# Design review of a minibinder against Kelch-like protein 23

The target was Kelch-like protein 23 from Percomorphaceae, and the sequence used may represent a single domain. The site was a largely helical surface near its C-terminal end, where acidic side chains bordered hydrophobic ones.

Target sequence: MRDTMSHKQDEIYTYDFCDGDHAAELLDALRHFYTSGLFTDVTLQCGESGQVFHCHKALLSARSSYFKVMFTADMRERSNSVIKLSGVDCGVLGALVNYVYTAQVCITESNVQSLLEAADLLQFISVKQACEEFLIRLLDVDNCLGMHAFAQLHLCPGLEREARRVMLSRFAELVQQEEFLELDHEKMGSVLAAQSLTVQRDEVLIDGVVKWVTHDLDSRVCHAADCCYPSIWIWMRFTSRLL

Starting binder sequence: GRERERRKMRYFVKRFAEELDKRDPDEIKNPPNFIAFLRYLIEQNPDDPEIREELIKLIRKVQ

Predicted complex (target, then binder):
């Protein structure tokens, strides 16, 4: 009997409890602290309107590297610090603060550009990525050139790649867009050199090039043989596979 | 191959000439640069007298 009980004492009973609701319940409690103004230690002020948001540095820093760097660099901690964010729209700042406390943000066609720009500036990476995915779903031939430029400006590699895919796969439609004629030499050369450029007939490609060159002859035609830009990459496009 | 590439170049020159024929030659702000481009196209098509003749006509129109 004692040896059996001694053997049971050598086998320690353990139970690894994992509370699957803990994270959601904690966030909900912190949201109620936010709405009640409890335990807040920082005030965000959006520029011209003076609208304020009484927040928790720990939560902002957990979701934003911008705030993490700002609050860890300030060694002289003060209650009721006021941070003025003059480059951010108040509605968008409110949406980002709400995201911190709810894990939710509403992305619409009317707010996605401002929301992405603010999320990029304030380093809310998950929101920036969600805005990028939203823009990818809106891609069409009539906006892909603008979307490609926007993606490059804000370092959105997924949006940049998908906008380029539309440009290259729907080139016949792309040449009908007014923005096509505004492409600079570098961008036009990149499109024409692309292996994945898809046209049903070579004439579609050639018609587009003619239209583009003749739109701005003085800048798009070069008198030096090594600078005759349209001729060189026309030949590279048409003949590179023969050699 | 080589015949397909010659057809592409003929089509380009034809379409380019057609677009330029719609324009006033005075709209070309840098005639020497434009003429150099046309001469380059001639040099790239040495065995095509039709391309040469079309491009020479364009050069004369701008001069």
């Amino acid at each position: 009997m004692r040896d059996t009980m001694s053997h049971k004492q050598d086998e320690i009973y353990t139970y690894d409890f994992c509370d699957g609701d803990h994270a959601a319940e904690l966030l909900d409690a912190l949201r109620h602290f936010y709405t009640s103004g409890l335990f807040t230690d920082v005030t965000l002020q959006c520029g011209e309107s003076g609208q304020v948001f009484h927040c928790h540095k720990a939560l902002l820093s957990a979701r934003s590297s911008y705030f993490k760097v700002m609050f860890t660099a300030d060694m002289r901690e003060r209650s009721n610090s006021v941070i003025k964010l003059s480059g951010v729209d108040c509605g968008v700042l409110g949406a980002l603060v709400n995201y911190v406390y709810t894990a939710q943000v509403c992305i619409t066609e009317s707010n996605v550009q401002s929301l992405l720009e603010a999320a990029d500036l304030l380093q809310f990476i998950s929101v920036k990525q969600a805005c990028e995915e939203f823009l990818i779903r809106l891609l069409d031939v009539d906006n892909c050139l603008g979307m490609h430029a926007f993606a490059q400006l804000h370092l959105c590699p997924g949006l940049e790649r998908e906008a380029r895919r539309v440009m290259l796969s729907r080139f016949a439609e792309l040449v009908q867009q007014e923005e096509f004629l505004e492409l600079d030499h570098e961008k036009m050369g990149s499109v024409l050199a692309a292996q994945s450029l898809t046209v049903q007939r070579d004439e579609v490609l050639i018609d587009g090039v003619v239209k583009w060159v003749t739109h701005d002859l003085d800048s798009r035609v070069c008198h030096a043989a090594d600078c005759c830009y349209p001729s060189i990459w026309i030949w590279m496009r048409f003949t590179s596979r023969l050699l | 191959g080589r015949e397909r590439e010659r057809r592409k170049m003929r089509y380009f020159v034809k379409r380019f000439a057609e677009e330029l024929d719609k324009r006033d030659p005075d709209e070309i702000k840098n005639p020497p640069n434009f003429i150099a481009f046309l001469r380059y196209l001639i040099e790239q098509n040495p065995d095509d007298p039709e391309i040469r003749e079309e491009l020479i006509k364009l050069i004369r129109k701008v001069q």

All structures and binding effects described here were computed, and none is an experimental finding. The binder had 63 residues, so every residue numbered above 200 belongs to the target.

In the starting model, binder helix 1 supplied most of the interface. R4 and K8 formed salt bridges with the target's D202, and R15 formed one with D207. Y11, F12, F16 and L20 lay along a strip made of the target's I206, V210, T214 and L217. The binder's following loop met T214 and D218, and its helix 2 set F34 against L217 and F37 against V221. Each mutant was made from the best design so far and compared with it.

1. If I had to sum up the prediction for A36G in a word, it would be "worse". Neither alanine nor glycine at this helix 2 position held a steady contact with the target. The binder shifted, however, and its loop residue R23 stopped resting against T214. Glycine can loosen a helix, which may have mattered in this particular pose, but the local contacts did not explain the loss. The starting design was kept.

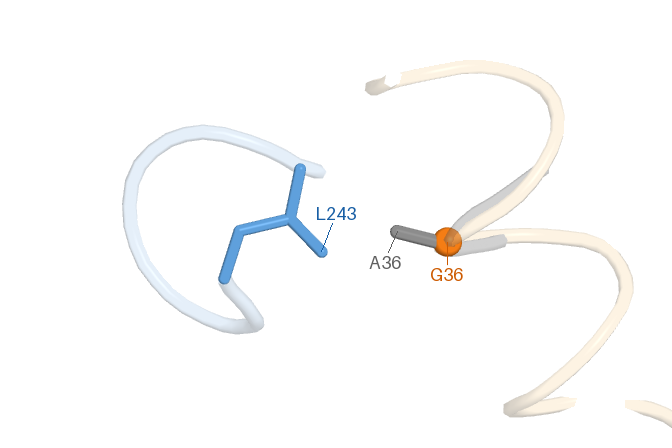
A36G near the target's L243, with the old binder laid onto the new pose, the old side chain in gray, the new residue in orange and the target in blue. Only one of the repeated predictions is pictured each time, with dashes for its possible hydrogen bonds; the discussion ignores those that don't recur across predictions.

2. The predicted outcome of Y40L was no real change in binding to the target. Y40, in helix 2, had only grazed I232, and the smaller leucine made no lasting contact, so little appeared to have been given up. Elsewhere, the salt bridge between R4 and D202 disappeared without evident cost. The mutation was not carried forward.

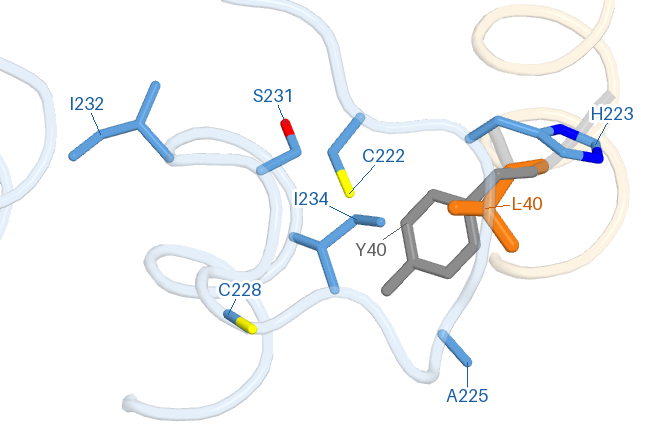
Y40L with nearby target residues, including C222, H223 and I232.

3. Predicted binding to the target after Q44S was reduced, tentatively. Neither the glutamine nor the serine, in helix 2, engaged the target steadily, yet the mutant adopted a different pose. Serine favors helices less than glutamine does, so an indirect effect on the binder's shape was possible, although no contact established a cause. The starting design remained the best so far.

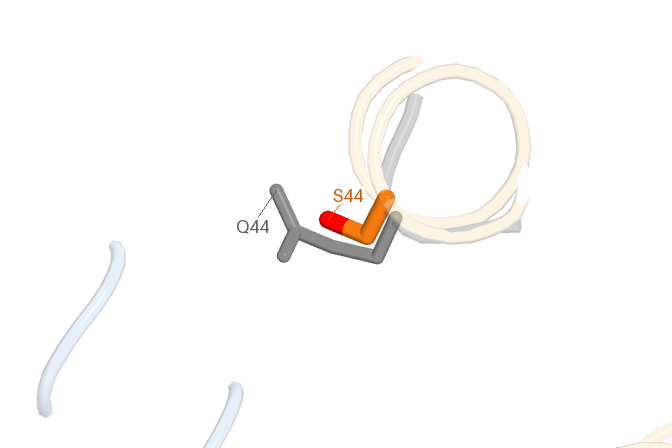
Q44S with the old binder laid onto the new pose and no target residue close enough to draw.

4. In a word, the prediction for F34L was "better". F34 in helix 2 had leaned on L217, whereas leucine reached both L217 and V221. A branched aliphatic side chain may have fitted this hydrophobic pair more comfortably than a flat ring. In helix 1, K8 also exchanged its salt bridge with D202 for a hydrogen bond to the backbone of M236, so the benefit need not have been purely local. The F34L mutant became the best design so far.

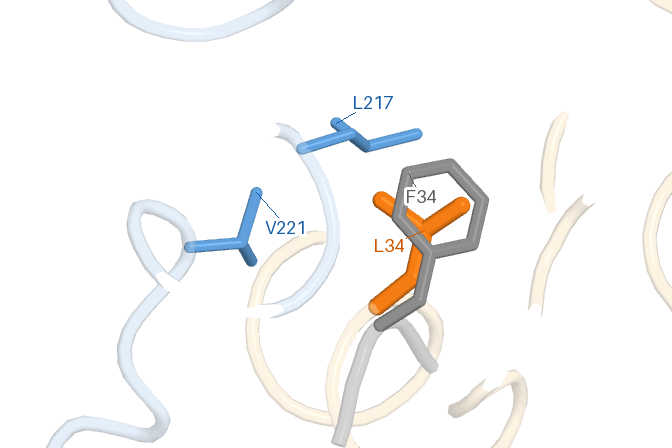
F34L beside the target's L217 and V221.

5. The modelled outcome of K8N was essentially unchanged binding. Lysine at this helix 1 position had lain against D202 and I206 while bonding to the M236 backbone. The shorter, neutral asparagine kept that packing and hydrogen-bonded to D202 instead, apparently an even trade. L34 also lost its contact with V221, a hint that this contact was not the whole explanation for the earlier gain. K8 stayed in place.

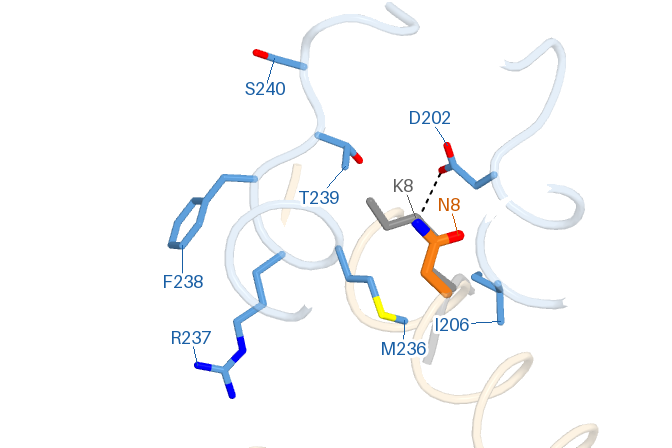
K8N with target residues including D202, I206 and M236.

6. Binding after R15F+L34Y was predicted to be greatly reduced. R15 in helix 1 had paired with D207 and rested on V210, while L34 in helix 2 had sat against L217 and V221. The mutant could not be placed reliably on the target, leaving its contacts unknown. Phenylalanine removed the charge facing D207, and tyrosine brought a larger, more polar group to an aliphatic patch. Either could have done the damage, and neither was tested alone. Both were dropped.

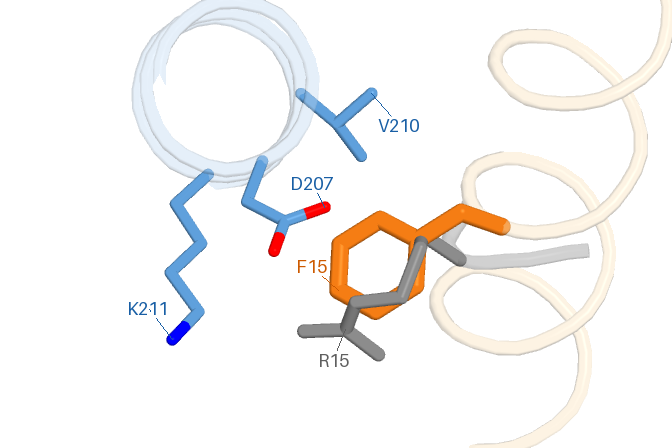
R15F with the target's D207, V210 and K211.

7. Summing up the prediction for Y11L+F12K took two words: far worse. In helix 1, Y11 had covered E203, I206 and D207 and hydrogen-bonded to D207, while F12 had nestled against I206, V210 and M236. No dependable pose emerged for the mutant. Leucine could not supply the tyrosine's hydrogen bond, and lysine put a charge where a ring had covered hydrophobic surface. Both were plausible causes, but their shares could not be separated. The pair was discarded.

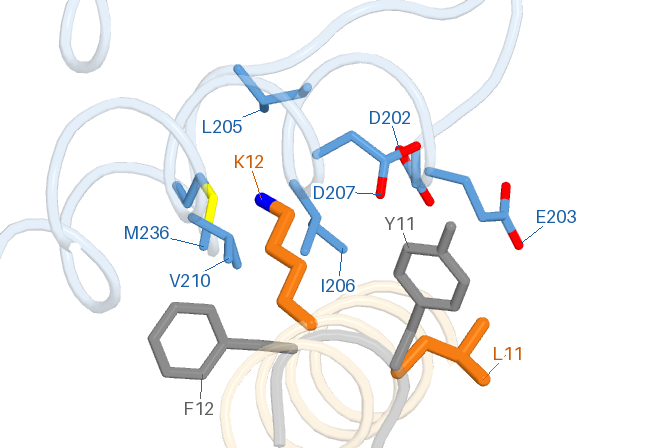
Y11L+F12K laid onto the earlier design's pose, with target residues including E203, I206, D207, V210 and M236.

8. The computed outcome of F12D was a large loss of binding to the target. Without the ring that had contacted I206, V210 and M236, the binder again had no trustworthy placement. Aspartate is short and costly to bury, and its charge would have sat near the acidic D202 and D207. This single mutation suggested that position 12 needed hydrophobic bulk, which also fitted the result with lysine there. F12 was retained.

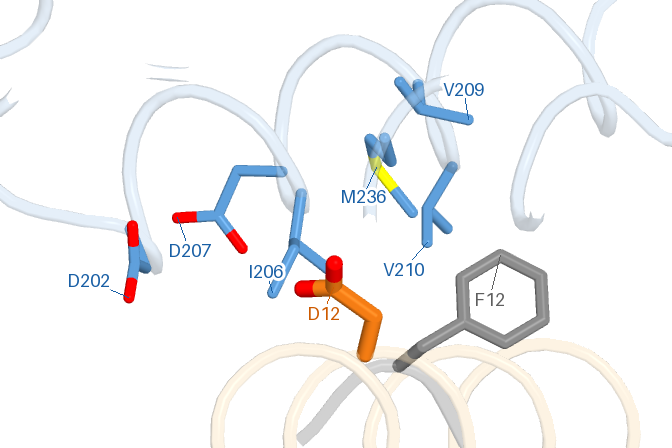
F12D laid onto the earlier design's pose, with target residues including D202, I206, D207, V210 and M236.

9. Modelled binding after E27N+L41I was reduced, tentatively. The loop residue E27 had only brushed D218, and asparagine made no steady contact. Position 41 in helix 2 had none before or after. K8 returned to its D202 salt bridge and gave up the bond to M236, but mutant 5 had lost that bond harmlessly. The contacts therefore offered no clear explanation, and neither mutation was kept.

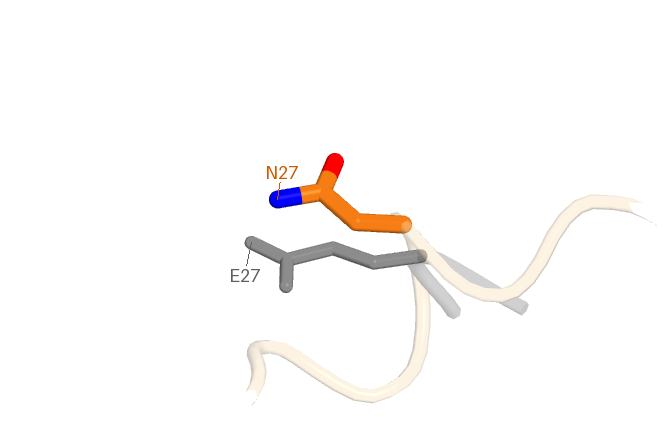
E27N, with no target residue near enough to be shown.

10. My one word for the predicted effect of Y40M would be "neutral". In the model of the F34L design, Y40 lay against the target's W233, and methionine did the same. A flexible hydrophobic side chain seemed an adequate substitute for the ring, in keeping with the earlier tolerance of leucine. The F34L design remained the best so far.

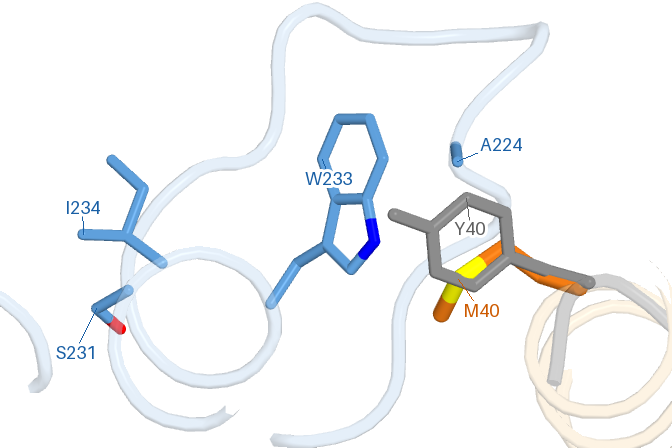
Y40M with the target's A224, S231, W233 and I234.

11. The predicted outcome of R4I was a loss of binding to the target. Near the start of helix 1, R4 had formed a salt bridge with D202, hydrogen-bonded to the side chain and backbone of S240, and touched L242. Isoleucine held none of these contacts, probably because it lacked both the reach and the polar groups. Elsewhere, K8 traded its M236 bond for a D202 salt bridge, and K29 lost a hydrogen bond to D218 while N33 gained one to that residue's backbone. R4 was kept.

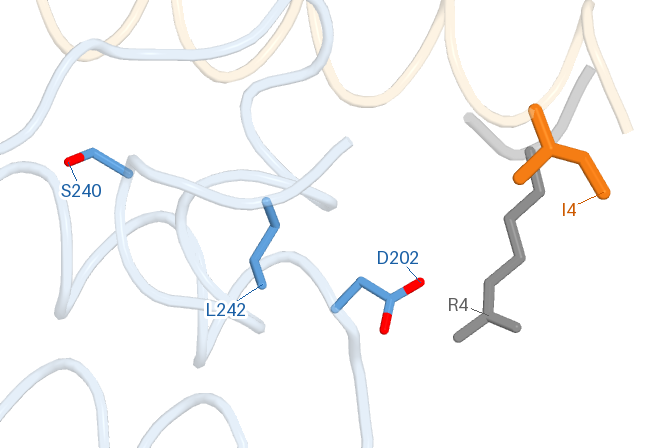
R4I with the target's D202, S240 and L242.

12. Predicted binding after E5Y+K8N was improved, tentatively. In helix 1, E5 had rested against R237. In a shifted pose, Y5 lay against L242 and L243 and formed a backbone-to-backbone hydrogen bond with L242. N8 gave up the lysine's bond to M236, kept its packing with D202 and I206, contacted L242, and hydrogen-bonded to D202 and the L242 backbone. R4 gained bonds to the backbones of R241 and L243, along with packing against L243. Because K8N alone had been neutral, the gain probably depended on the tyrosine covering the target's terminal leucines, possibly with help from N8. Both mutations joined F34L in the best design so far.

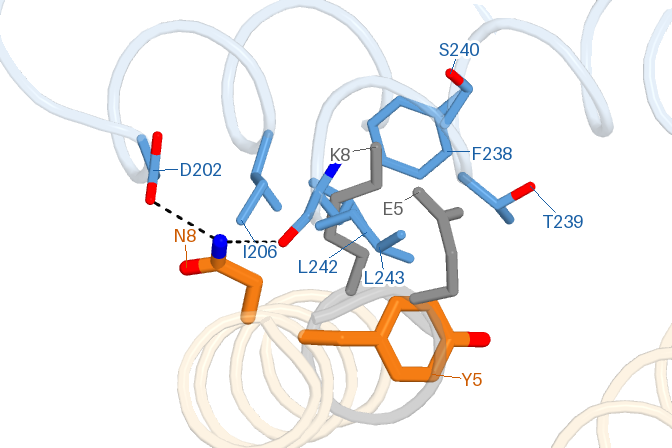
E5Y+K8N with target residues including D202, I206, L242 and L243.

13. Put in a word, the prediction for K29G+N33H was "neutral". The loop residue K29 had hydrogen-bonded to D218 through its backbone, and glycine did not maintain that bond. In helix 2, N33 had only skimmed D218, V221 and C222, whereas histidine bonded to the side chain and backbone of D218 and pressed against D218 and C222. The gain at one position may have offset the loss at the other. The pair was not adopted.

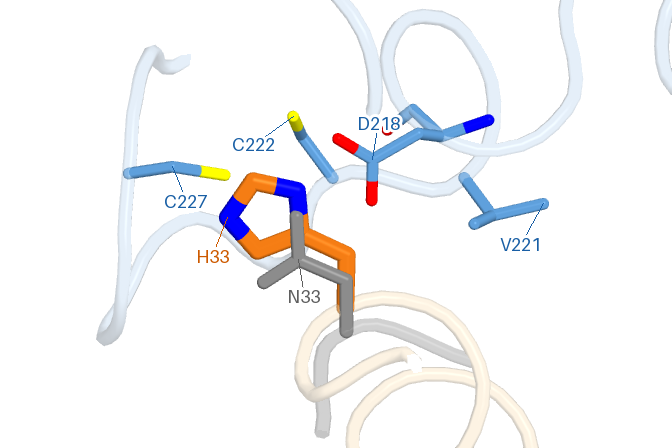
N33H with the target's D218, V221, C222 and C227.

14. The computed outcome of N33H+A36G was no appreciable change in binding. This time histidine made only glancing contact with D218 and V221, much as asparagine had, so its hydrogen bonds in the previous mutant seemed to depend on context. Alanine and glycine at position 36 both lay at the fringe of H223. The earlier penalty for A36G did not recur, perhaps because the pose and surrounding sequence differed. Neither mutation was carried forward.

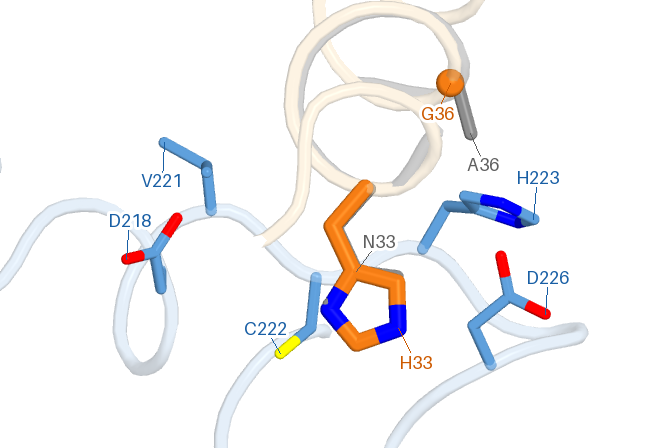
N33H+A36G with target residues including D218, V221, C222 and H223.

15. Modelled binding after R6E+L20V was unchanged, tentatively. Both positions lay in helix 1. Residue 6 had no steady target contact with either charge, and valine at position 20 preserved the leucine's contact with L217, which probably explained the tolerance. Elsewhere, M9 came against W235 and F37 against H223, while Y40 exchanged its contact with I232 for a hydrogen bond to W235. These rearrangements brought no net benefit, and the pair was left out.

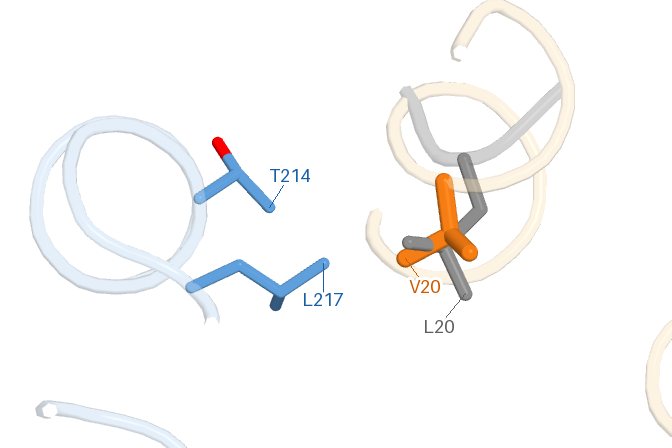
L20V beside the target's T214 and L217.

16. If I had to give the prediction for E19T+K61R one word, it would be "neutral". E19 in helix 1 had spanned V210 and T214, while the shorter threonine reached only T214. R15 also lost its contact with V210. Position 61 in helix 3 had no steady target contact as either lysine or arginine. The lost packing appeared dispensable, and neither mutation was adopted.

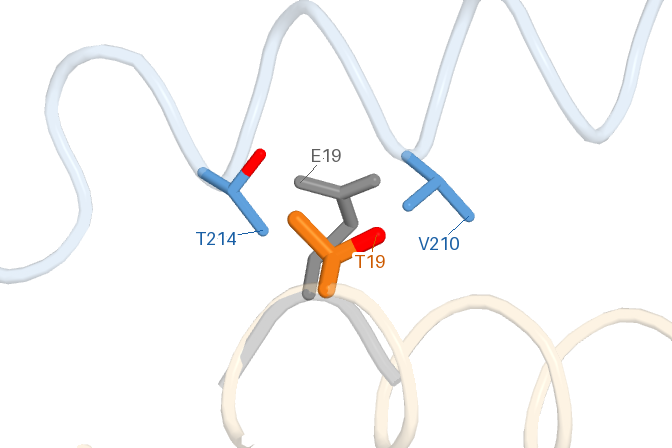
E19T beside the target's V210 and T214.

The best design overall was mutant 12, which carried E5Y+K8N+F34L. It was predicted to bind far better than the starting design, and its interface was modelled with confidence.

Final binder sequence: GRERYRRNMRYFVKRFAEELDKRDPDEIKNPPNLIAFLRYLIEQNPDDPEIREELIKLIRKVQ

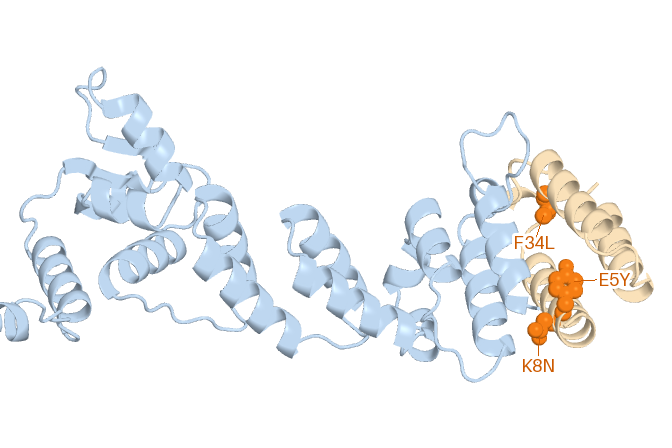
The whole final complex, with the target in pale blue, the binder in pale orange and the side chains of E5Y+K8N+F34L as orange spheres.

The predictions favored a binder whose helix 1 covered the target's hydrophobic strip and offered polar partners to the acids beside it. The clearest need was a large hydrophobic side chain at position 12, where phenylalanine finally contacted I206, V210, W235 and F238. A long, basic residue was preferred at position 4, reaching D202 and the target's C-terminal backbone. Y11 and R15 supplied a hydrogen bond and a salt bridge to D207, although each was changed only as part of a pair. An aromatic Y5 together with a small, polar N8 suited the region around L242, L243 and D202.

Further along the site, the predictions favored leucine over phenylalanine at position 34, facing L217 and V221. F16, R23, N30 and F37 also contributed contacts but were never varied, while positions 6, 19, 20, 29, 33, 40 and 61 tolerated the substitutions tried. The models argued against a charge at position 12, a short hydrophobic residue at position 4, and the combinations R15F+L34Y and Y11L+F12K. They also counselled care with helix 2 positions outside the interface, since A36G alone, Q44S and E27N+L41I each weakened predicted binding.